Researcher: The target is a DUF1902 domain-containing protein from Hyphomicrobiales: MVIPGGHIAPMPFTVTVCHDEEEGVWFVHSSDLPGLNVEATTLDALIEVITDVVPDLVATNIPDRNGLGPMISVCVQHVVNTPRADAA

The starting nanobody, numbered sequentially rather than by an antibody scheme, is: QVQLVESGGGLVRPGGSLRLSCAASGSSISLYSMGWYRQAPGKQRELVARISREGFAAYADSVKGRFTISRDNAKNAVYLQMNSLKPEDTAVYYCNAKEDPSSTDSYWGQGTQVTVSS

The predicted pose of the binder on its target:
Amino acid sequence: MVIPGGHIAPMPFTVTVCHDEEEGVWFVHSSDLPGLNVEATTLDALIEVITDVVPDLVATNIPDRNGLGPMISVCVQHVVNTPRADAA
Amino acid sequence: QVQLVESGGGLVRPGGSLRLSCAASGSSISLYSMGWYRQAPGKQRELVARISREGFAAYADSVKGRFTISRDNAKNAVYLQMNSLKPEDTAVYYCNAKEDPSSTDSYWGQGTQVTVSS
Repeated sequence: MVIPGGHIAPMPFTVTVCHDEEEGVWFVHSSDLPGLNVEATTLDALIEVITDVVPDLVATNIPDRNGLGPMISVCVQHVVNTPRADAA
Repeated sequence: QVQLVESGGGLVRPGGSLRLSCAASGSSISLYSMGWYRQAPGKQRELVARISREGFAAYADSVKGRFTISRDNAKNAVYLQMNSLKPEDTAVYYCNAKEDPSSTDSYWGQGTQVTVSS
């Protein structure tokens, strides 16, 4: 299916972050953007560093980056696991 | 509005160390996230390390564990300590300042040559 105007919206990069309770830092656990090595003491600070370096990492590490369009989208997620109330 | 001058480059053997300095003038670096980039002949410029205004650092995979970025806002300077140097680290190293993390506008130094060779 072709959208009128001829463009398909680019897919965001996904970055999964975790909190290390012993060290007191948030860090990038995994990312589909290669080379993202960051940590910070708060989630807001971590997102700020990610935002700061993403353009450089795309420029260096993504071979077909010209197909991404002029904006880079990043989804930052933190997986929370919680037990079900009705689990046996 | 900020001017950056790098120094400390030179020739070093593999396994050696160098410390690069970036002296800033015209504005306080406390207003900026700061970074080190490098460009080898025939390659595009690549990120080595960045440090936020609050002091949180990010590193390229190829240098993590070997290089350390730091900032000294009182001296208006940024540093790159480079240990366990490899021939692949040979490049011109540039200091960079960004006022807004999401901005593409930034300020560059003129660069300092690092050569790692036996």

Modeller: Every structure and binding outcome here is a prediction, with no experimental measurement behind it.

Researcher: Does S33H+A58W+P101Y+S102Y strengthen the binder's hold on the target?

Modeller: No, predicted binding gets far weaker. In the reference, for now the starting design, Ser33 hydrogen-bonds to target Asp52, and Pro101 rests against target Glu48 and Asp52. Binder Ala58 skims target Val38, Val49 and Val53, while Ser102 grazes target Thr51. With larger rings at all these positions, no reliable pose emerges. Crowding is plausible, but no single mutation can be blamed.

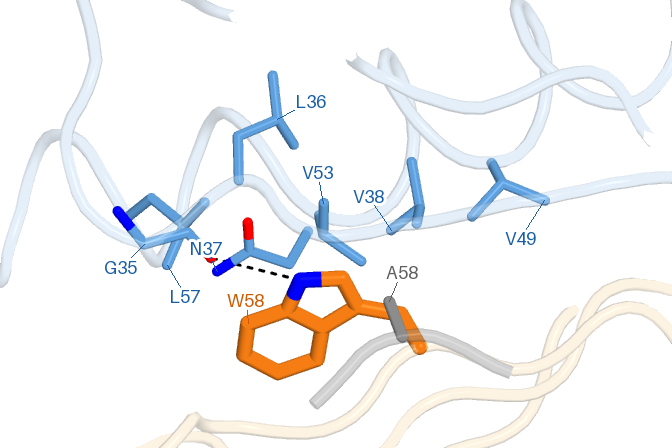
A58W near target Val38, Val49 and Val53, with the old side chain gray, the new one orange and target residues blue. The close-ups each come from a single predicted structure, whose polar contacts are dashed; the description keeps to bonds found in a majority of the models.

Researcher: In which direction does F56R+S106P push binding?

Modeller: Steeply downward, in the prediction, with no dependable pose. Binder Phe56 in CDR2 lies against target Ala40, Thr41 and Ala45, and arginine puts a charge on that uncharged patch. Binder Ser106 has no steady contact, though proline could constrain CDR3. Either might be responsible.

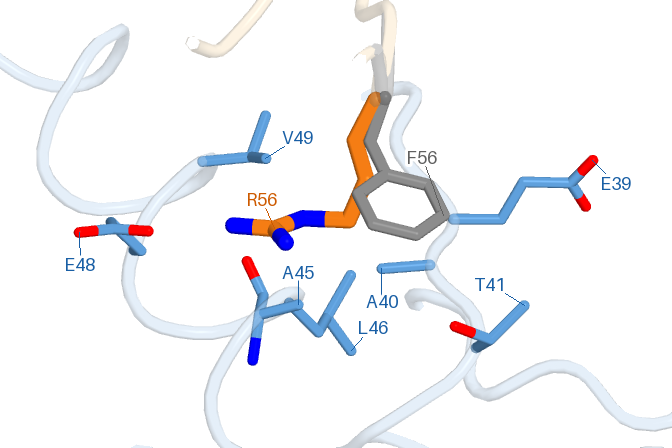
F56R laid onto the reference pose, near target Ala40, Thr41 and Ala45.

Researcher: How does S52T+E54S affect recognition of the target?

Modeller: Predicted recognition suffers badly, and the binder's placement becomes uncertain. In CDR2, Ser52 only brushes target Val49, and Glu54 sits near the like-charged target Glu48. Adding a methyl group and removing that repulsion look harmless, so the contacts don't explain this result.

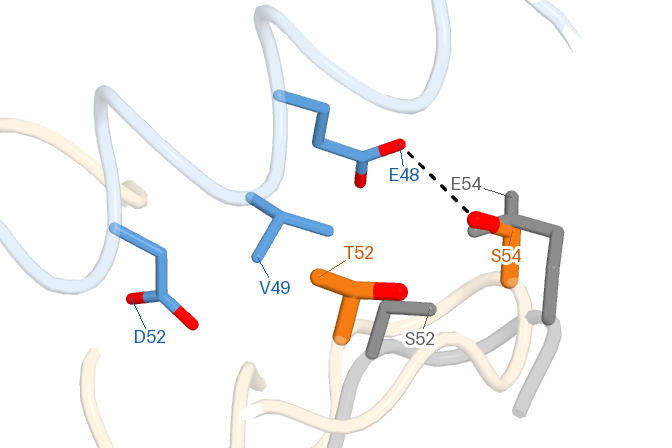
S52T+E54S with target Glu48, Val49 and Asp52.

Researcher: Is the binder worse than the reference after A58I+Y59I?

Modeller: Yes, it is predicted to bind far worse, without a trustworthy pose. Binder Tyr59 hydrogen-bonds to target Asn37 through its backbone, which isoleucine could also do. Binder Ala58 is already within reach of the target's valines, so a branched side chain may not fit, though this pair cannot establish that.

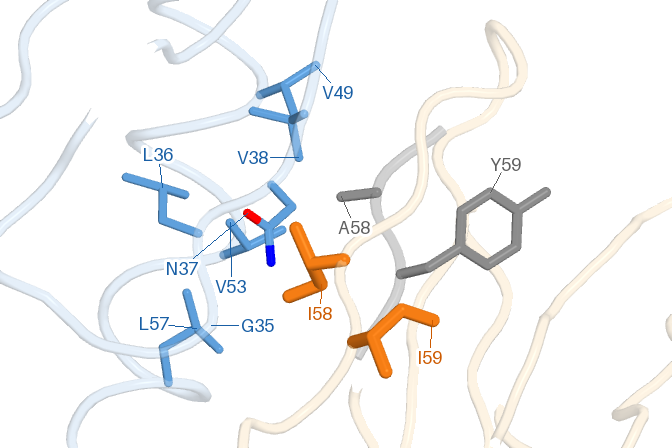
A58I+Y59I near target Asn37, Val38, Val49 and Val53.

Researcher: Does S103G+D105E raise, lower or preserve binding?

Modeller: It preserves predicted binding. Neither CDR3 position makes lasting contact with the target before or after, which probably explains the tolerance. The reference stays.

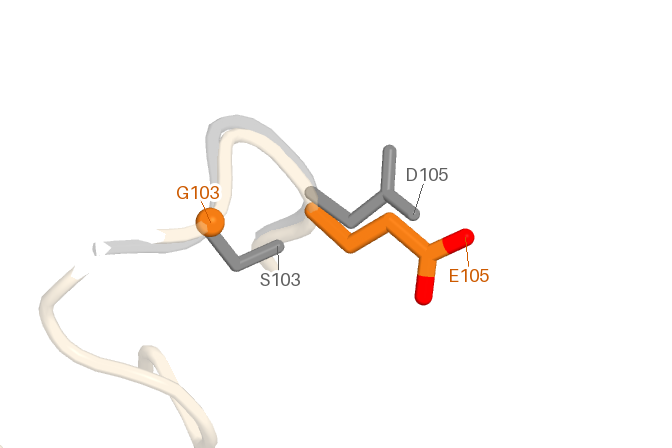
S103G+D105E, with no target residue close enough to draw.

Researcher: What's the verdict on E54R+A57V+A58M+P101K?

Modeller: Unfavourable, with much weaker binding predicted. Positive charges at binder positions 54 and 101 might seem to suit the nearby target Glu48, yet no credible pose forms. Binder Ala57 and Ala58, both skimming the target strand at Asn37 and Val38, also grow. Their bulk may outweigh any attraction, but the effects can't be separated.

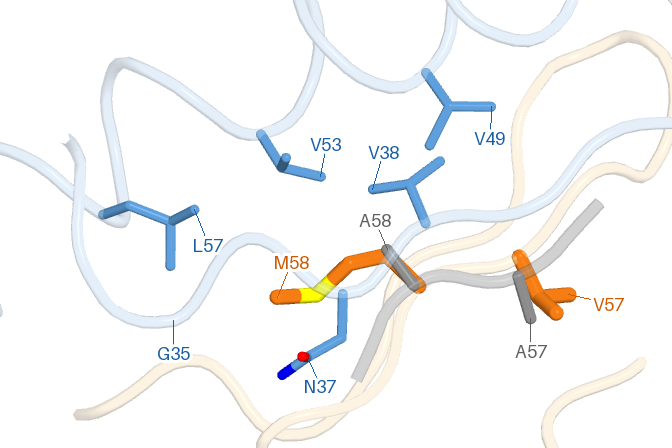
A58M and A57V near target Asn37, Val38, Val49 and Val53.

Researcher: Does A57T tighten the binder's grip?

Modeller: No, modelled binding gets weaker. Binder Thr57 keeps alanine's light contact with target Asn37, Val38 and Glu39 and also grazes Val49, while framework Leu47 loses its packing against target Asp56. The branched side chain may nudge the binder out of place without gaining anything firm.

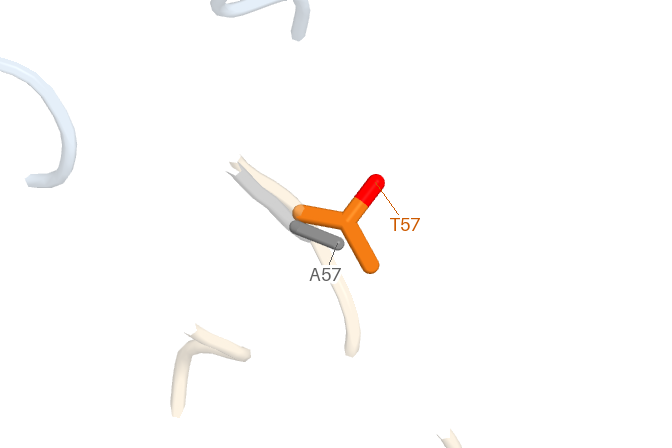
A57T, with no target residue close enough to draw.

Researcher: Which way does S28D move binding?

Modeller: Nowhere; the prediction stays put. This CDR1 position has no steady target contact as serine or aspartate, so the added charge seems too remote to matter. The mutation isn't kept.

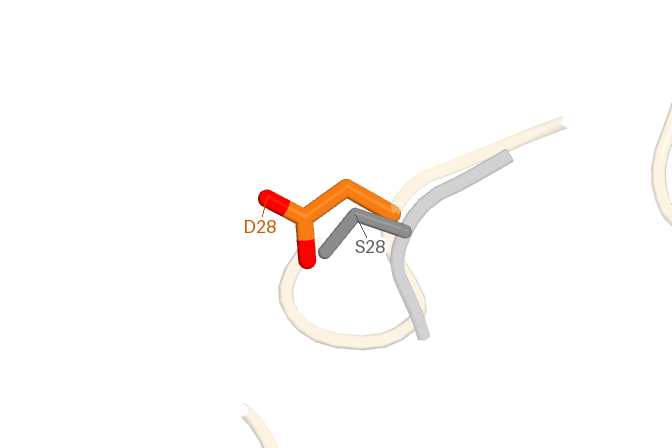
S28D, with no target residue near enough to show.

Researcher: Can you help me understand what R50K+E54Y does to recognition?

Modeller: It suffers greatly in the model, and no convincing pose remains. Binder Arg50 forms a salt bridge with target Asp52 and packs against Asp52 and Val53. Lysine keeps the charge but lacks arginine's broad, flat tip. That could matter, as could tyrosine's bulk at binder position 54, beside target Glu48.

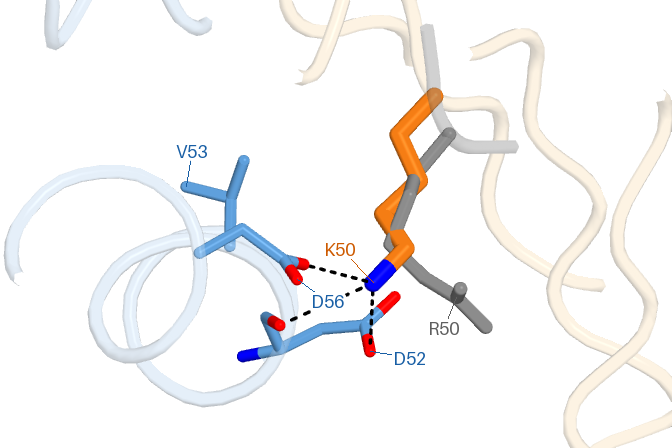
R50K with target Asp52, Val53 and Asp56.

Researcher: Does P101H leave a worse binder than the reference?

Modeller: Yes, it is expected to bind worse. Binder Pro101 packs against target Glu48 and Asp52, whereas histidine keeps only Glu48. Binder Arg50 also loses its packing on target Asp52, although Lys98 gains a salt bridge to target Asp56. In this setting, looser packing around target Asp52 seems to cost more than that bridge repays.

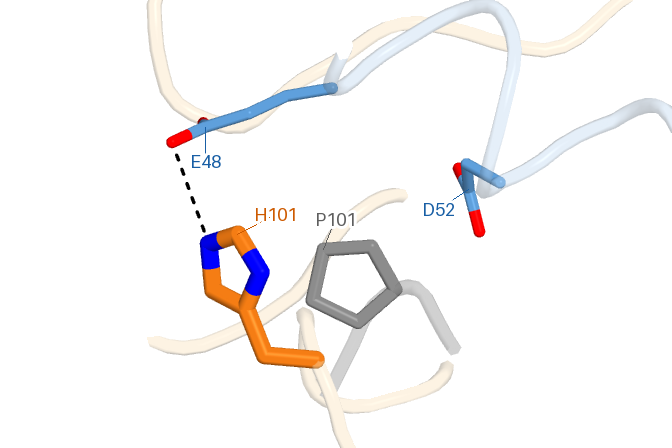
P101H with target Glu48 and Asp52.

Researcher: Would Y59I raise, lower or preserve binding?

Modeller: It raises predicted binding and becomes the reference. Binder Ile59 keeps tyrosine's backbone hydrogen bonds to target Asn37, so the contacts don't explain the gain. Possibly a beta-branched residue favours the extended backbone that pairs with the target strand. This also points to A58I as the problem in the earlier A58I+Y59I step.

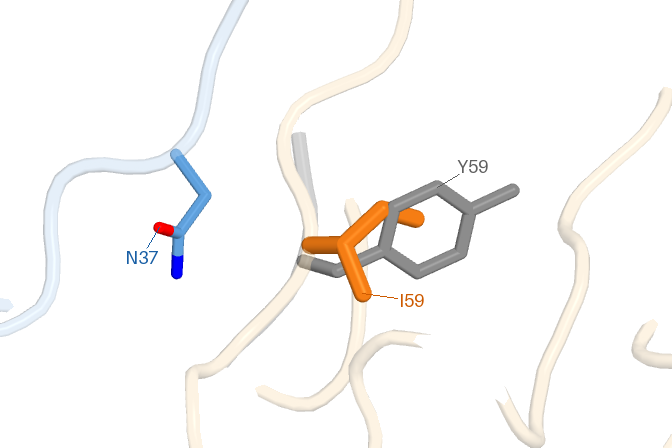
Y59I beside target Asn37.

Researcher: And the verdict on S52R+E54D+F56H+I59R?

Modeller: Unfavourable: predicted binding is far weaker, with no settled pose. The binder gets a long arginine where Ser52 brushes target Val49, retains a negative charge near target Glu48, and trades Phe56's packing ring for a more polar one. It also loses Ile59 beside target Asn37. Any of these could contribute.

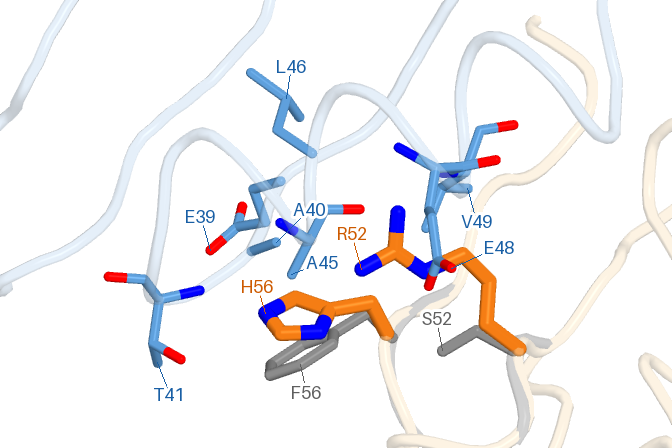
F56H and S52R laid onto the reference pose, near target Ala40, Ala45, Glu48 and Val49.

Researcher: Does F56R+A57T strengthen the hold on the target?

Modeller: No, computed binding gets weaker. Binder Arg56 forms a salt bridge with target Glu48 in place of phenylalanine's packing, and Thr57 only grazes target Glu39 and Ala40. The pose shifts, and framework Tyr37 gives up its hydrogen bond and packing with target Asp56 to lie against target Leu57. The new bridge apparently doesn't compensate for the rearrangement.

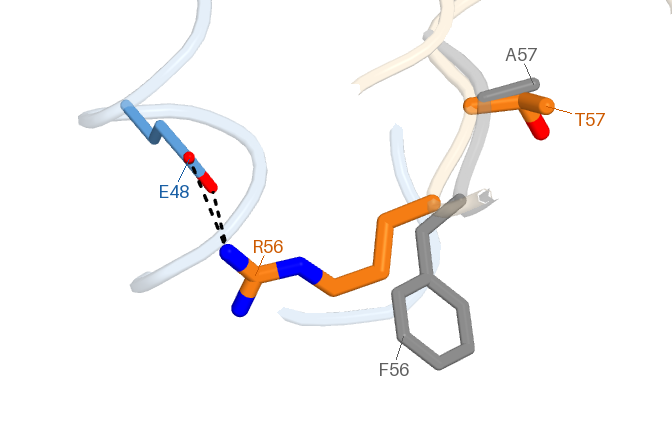
F56R+A57T with target Glu48, the old binder laid onto the new pose.

Researcher: Where does R50S+S52A+E54D+S102T push binding?

Modeller: Sharply downward, as modelled. Binder Ser50 merely brushes target Val49, losing arginine's salt bridge to target Asp52 and packing on Val53. The other mutated positions have no steady contact. Again the pose shifts and binder Tyr37 leaves target Asp56. Losing the arginine is a likely contributor, though it isn't tested alone.

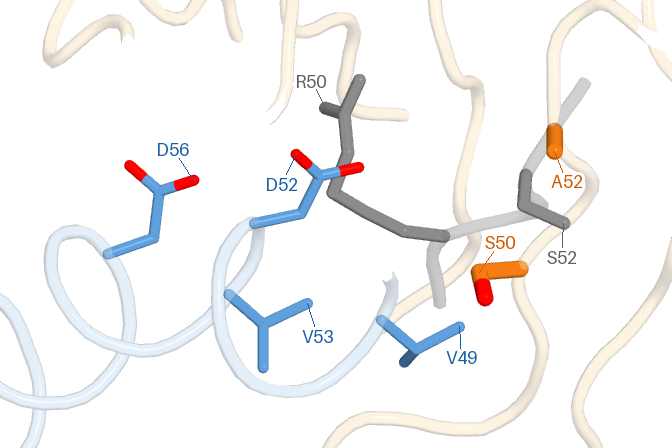
R50S and S52A near target Val49, Asp52, Val53 and Asp56.

Researcher: What is the effect of S52Y+A58I on recognition?

Modeller: Predicted recognition suffers severely, and the pose cannot be trusted. In this reference, binder Ala58 packs against target Val53, and Ser52 lies by target Val49. Both small residues face the target helix, so enlarging them probably holds the surfaces apart.

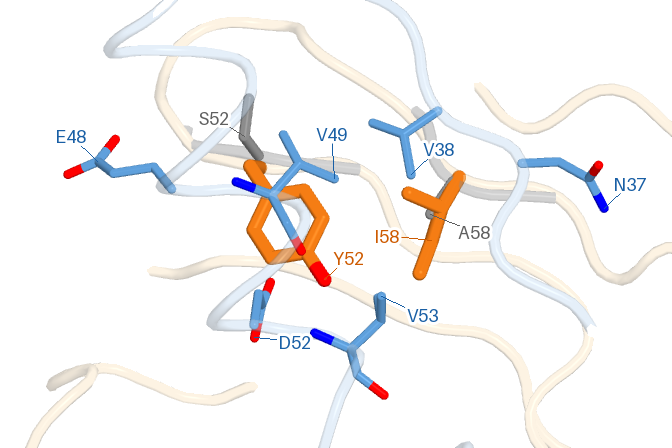
A58I+S52Y laid onto the reference pose, near target Val38, Glu48, Val49 and Val53.

Researcher: Is the binder worse after S52D?

Modeller: Yes, far worse in the prediction, with no reliable placement. Though binder Ser52 hardly touches target Val49, this mutation alone is enough. Aspartate would bring a negative charge next to that hydrophobic side chain and the acidic target Glu48, likely incurring both repulsion and the cost of shedding water.

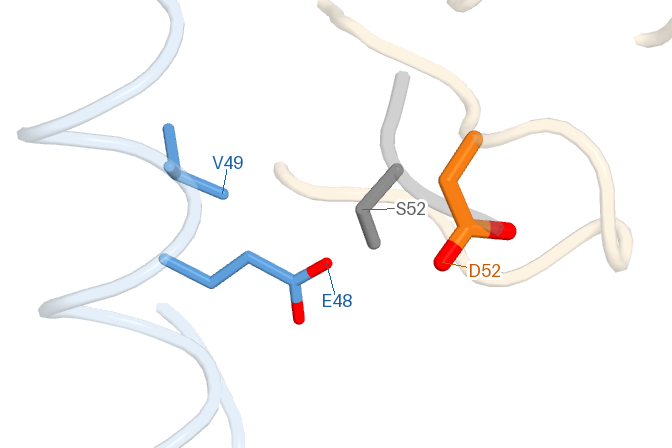
S52D with target Glu48 and Val49.

Researcher: Does R53Q+F56G+I59V+P101H raise, lower or preserve binding?

Modeller: It raises predicted binding, and the whole set enters the reference. Binder Gln53 gives up arginine's salt bridge to target Glu48, Gly56 only skims the patch phenylalanine covered, and Val59 keeps the backbone bonds to target Asn37. Binder His101 packs on target Glu48 and Thr51 and hydrogen-bonds to Asp52, a bond it lacked when introduced alone.

Binder Ser52 now hydrogen-bonds to target Glu48 and packs against Glu48 and Val49, although binder Arg50 and Lys98 lose their salt bridges to target Asp52. Trimming CDR2 may let it settle closer to the helix, but no one mutation can take the credit.

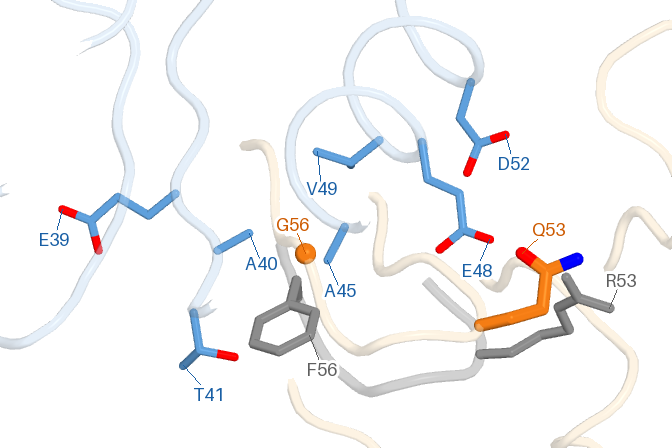
F56G and R53Q near target Ala40, Ala45, Glu48 and Asp52.

Researcher: What's the verdict on S52T+E54S in this reference?

Modeller: Favourable: predicted binding improves, and both are kept. Binder Thr52 retains serine's contacts and adds packing on target Asp52. Binder Ser54 keeps the backbone bond to target Glu48 and the packing on Ala45, and replaces a like charge with another hydrogen bond to Glu48. Binder Arg50 and Lys98 regain their salt bridges to target Asp52, though binder Leu47 loses packing on target Val53, and binder Ala58 on target Val38.

The same pair was predicted to be very damaging in the starting design, so its value seems to depend on the surrounding mutations.

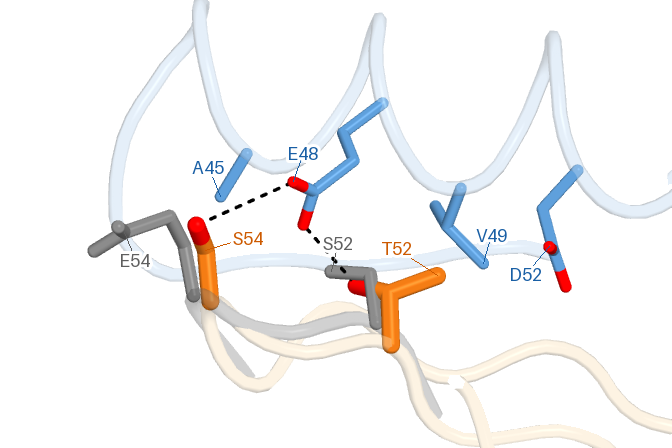
S52T+E54S with target Ala45, Glu48, Val49 and Asp52.

Researcher: Which design is best overall?

Modeller: This one, with a confidently modelled interface and far better predicted binding than the start. It carries S52T+R53Q+E54S+F56G+Y59V+P101H: QVQLVESGGGLVRPGGSLRLSCAASGSSISLYSMGWYRQAPGKQRELVARITQSGGAAVADSVKGRFTISRDNAKNAVYLQMNSLKPEDTAVYYCNAKEDHSSTDSYWGQGTQVTVSS

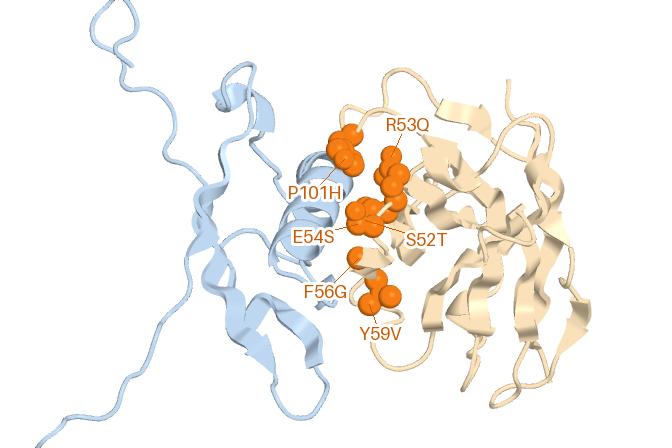
The whole final complex, with the target pale blue, the binder pale orange and side chains that differ from the start as orange spheres.

Researcher: What does this target want from a binder?

Modeller: The predictions favour polar partners along its acidic helix. Target Asp52 takes salt bridges from binder Arg50 and Lys98 and hydrogen bonds from Ser33 and His101. Target Asp56 is held by framework Tyr37 and Leu47. Target Glu48 suits small hydroxyl side chains at binder positions 52 and 54, in a CDR2 that also carries Gln53 and Gly56.

Along the target strand, they favour backbone pairing, from binder Ala57 to target Glu39 and from binder position 59, as valine or isoleucine, to target Asn37. Alanine at binder position 58 fits against target Val53.

They disfavour aspartate at binder position 52 and threonine at 57. Less certainly, since these changes came in combinations, they argue against bulk at 52 or 58 and against replacing Arg50. An extra salt bridge is no assurance of better predicted binding if the surrounding fit is disturbed.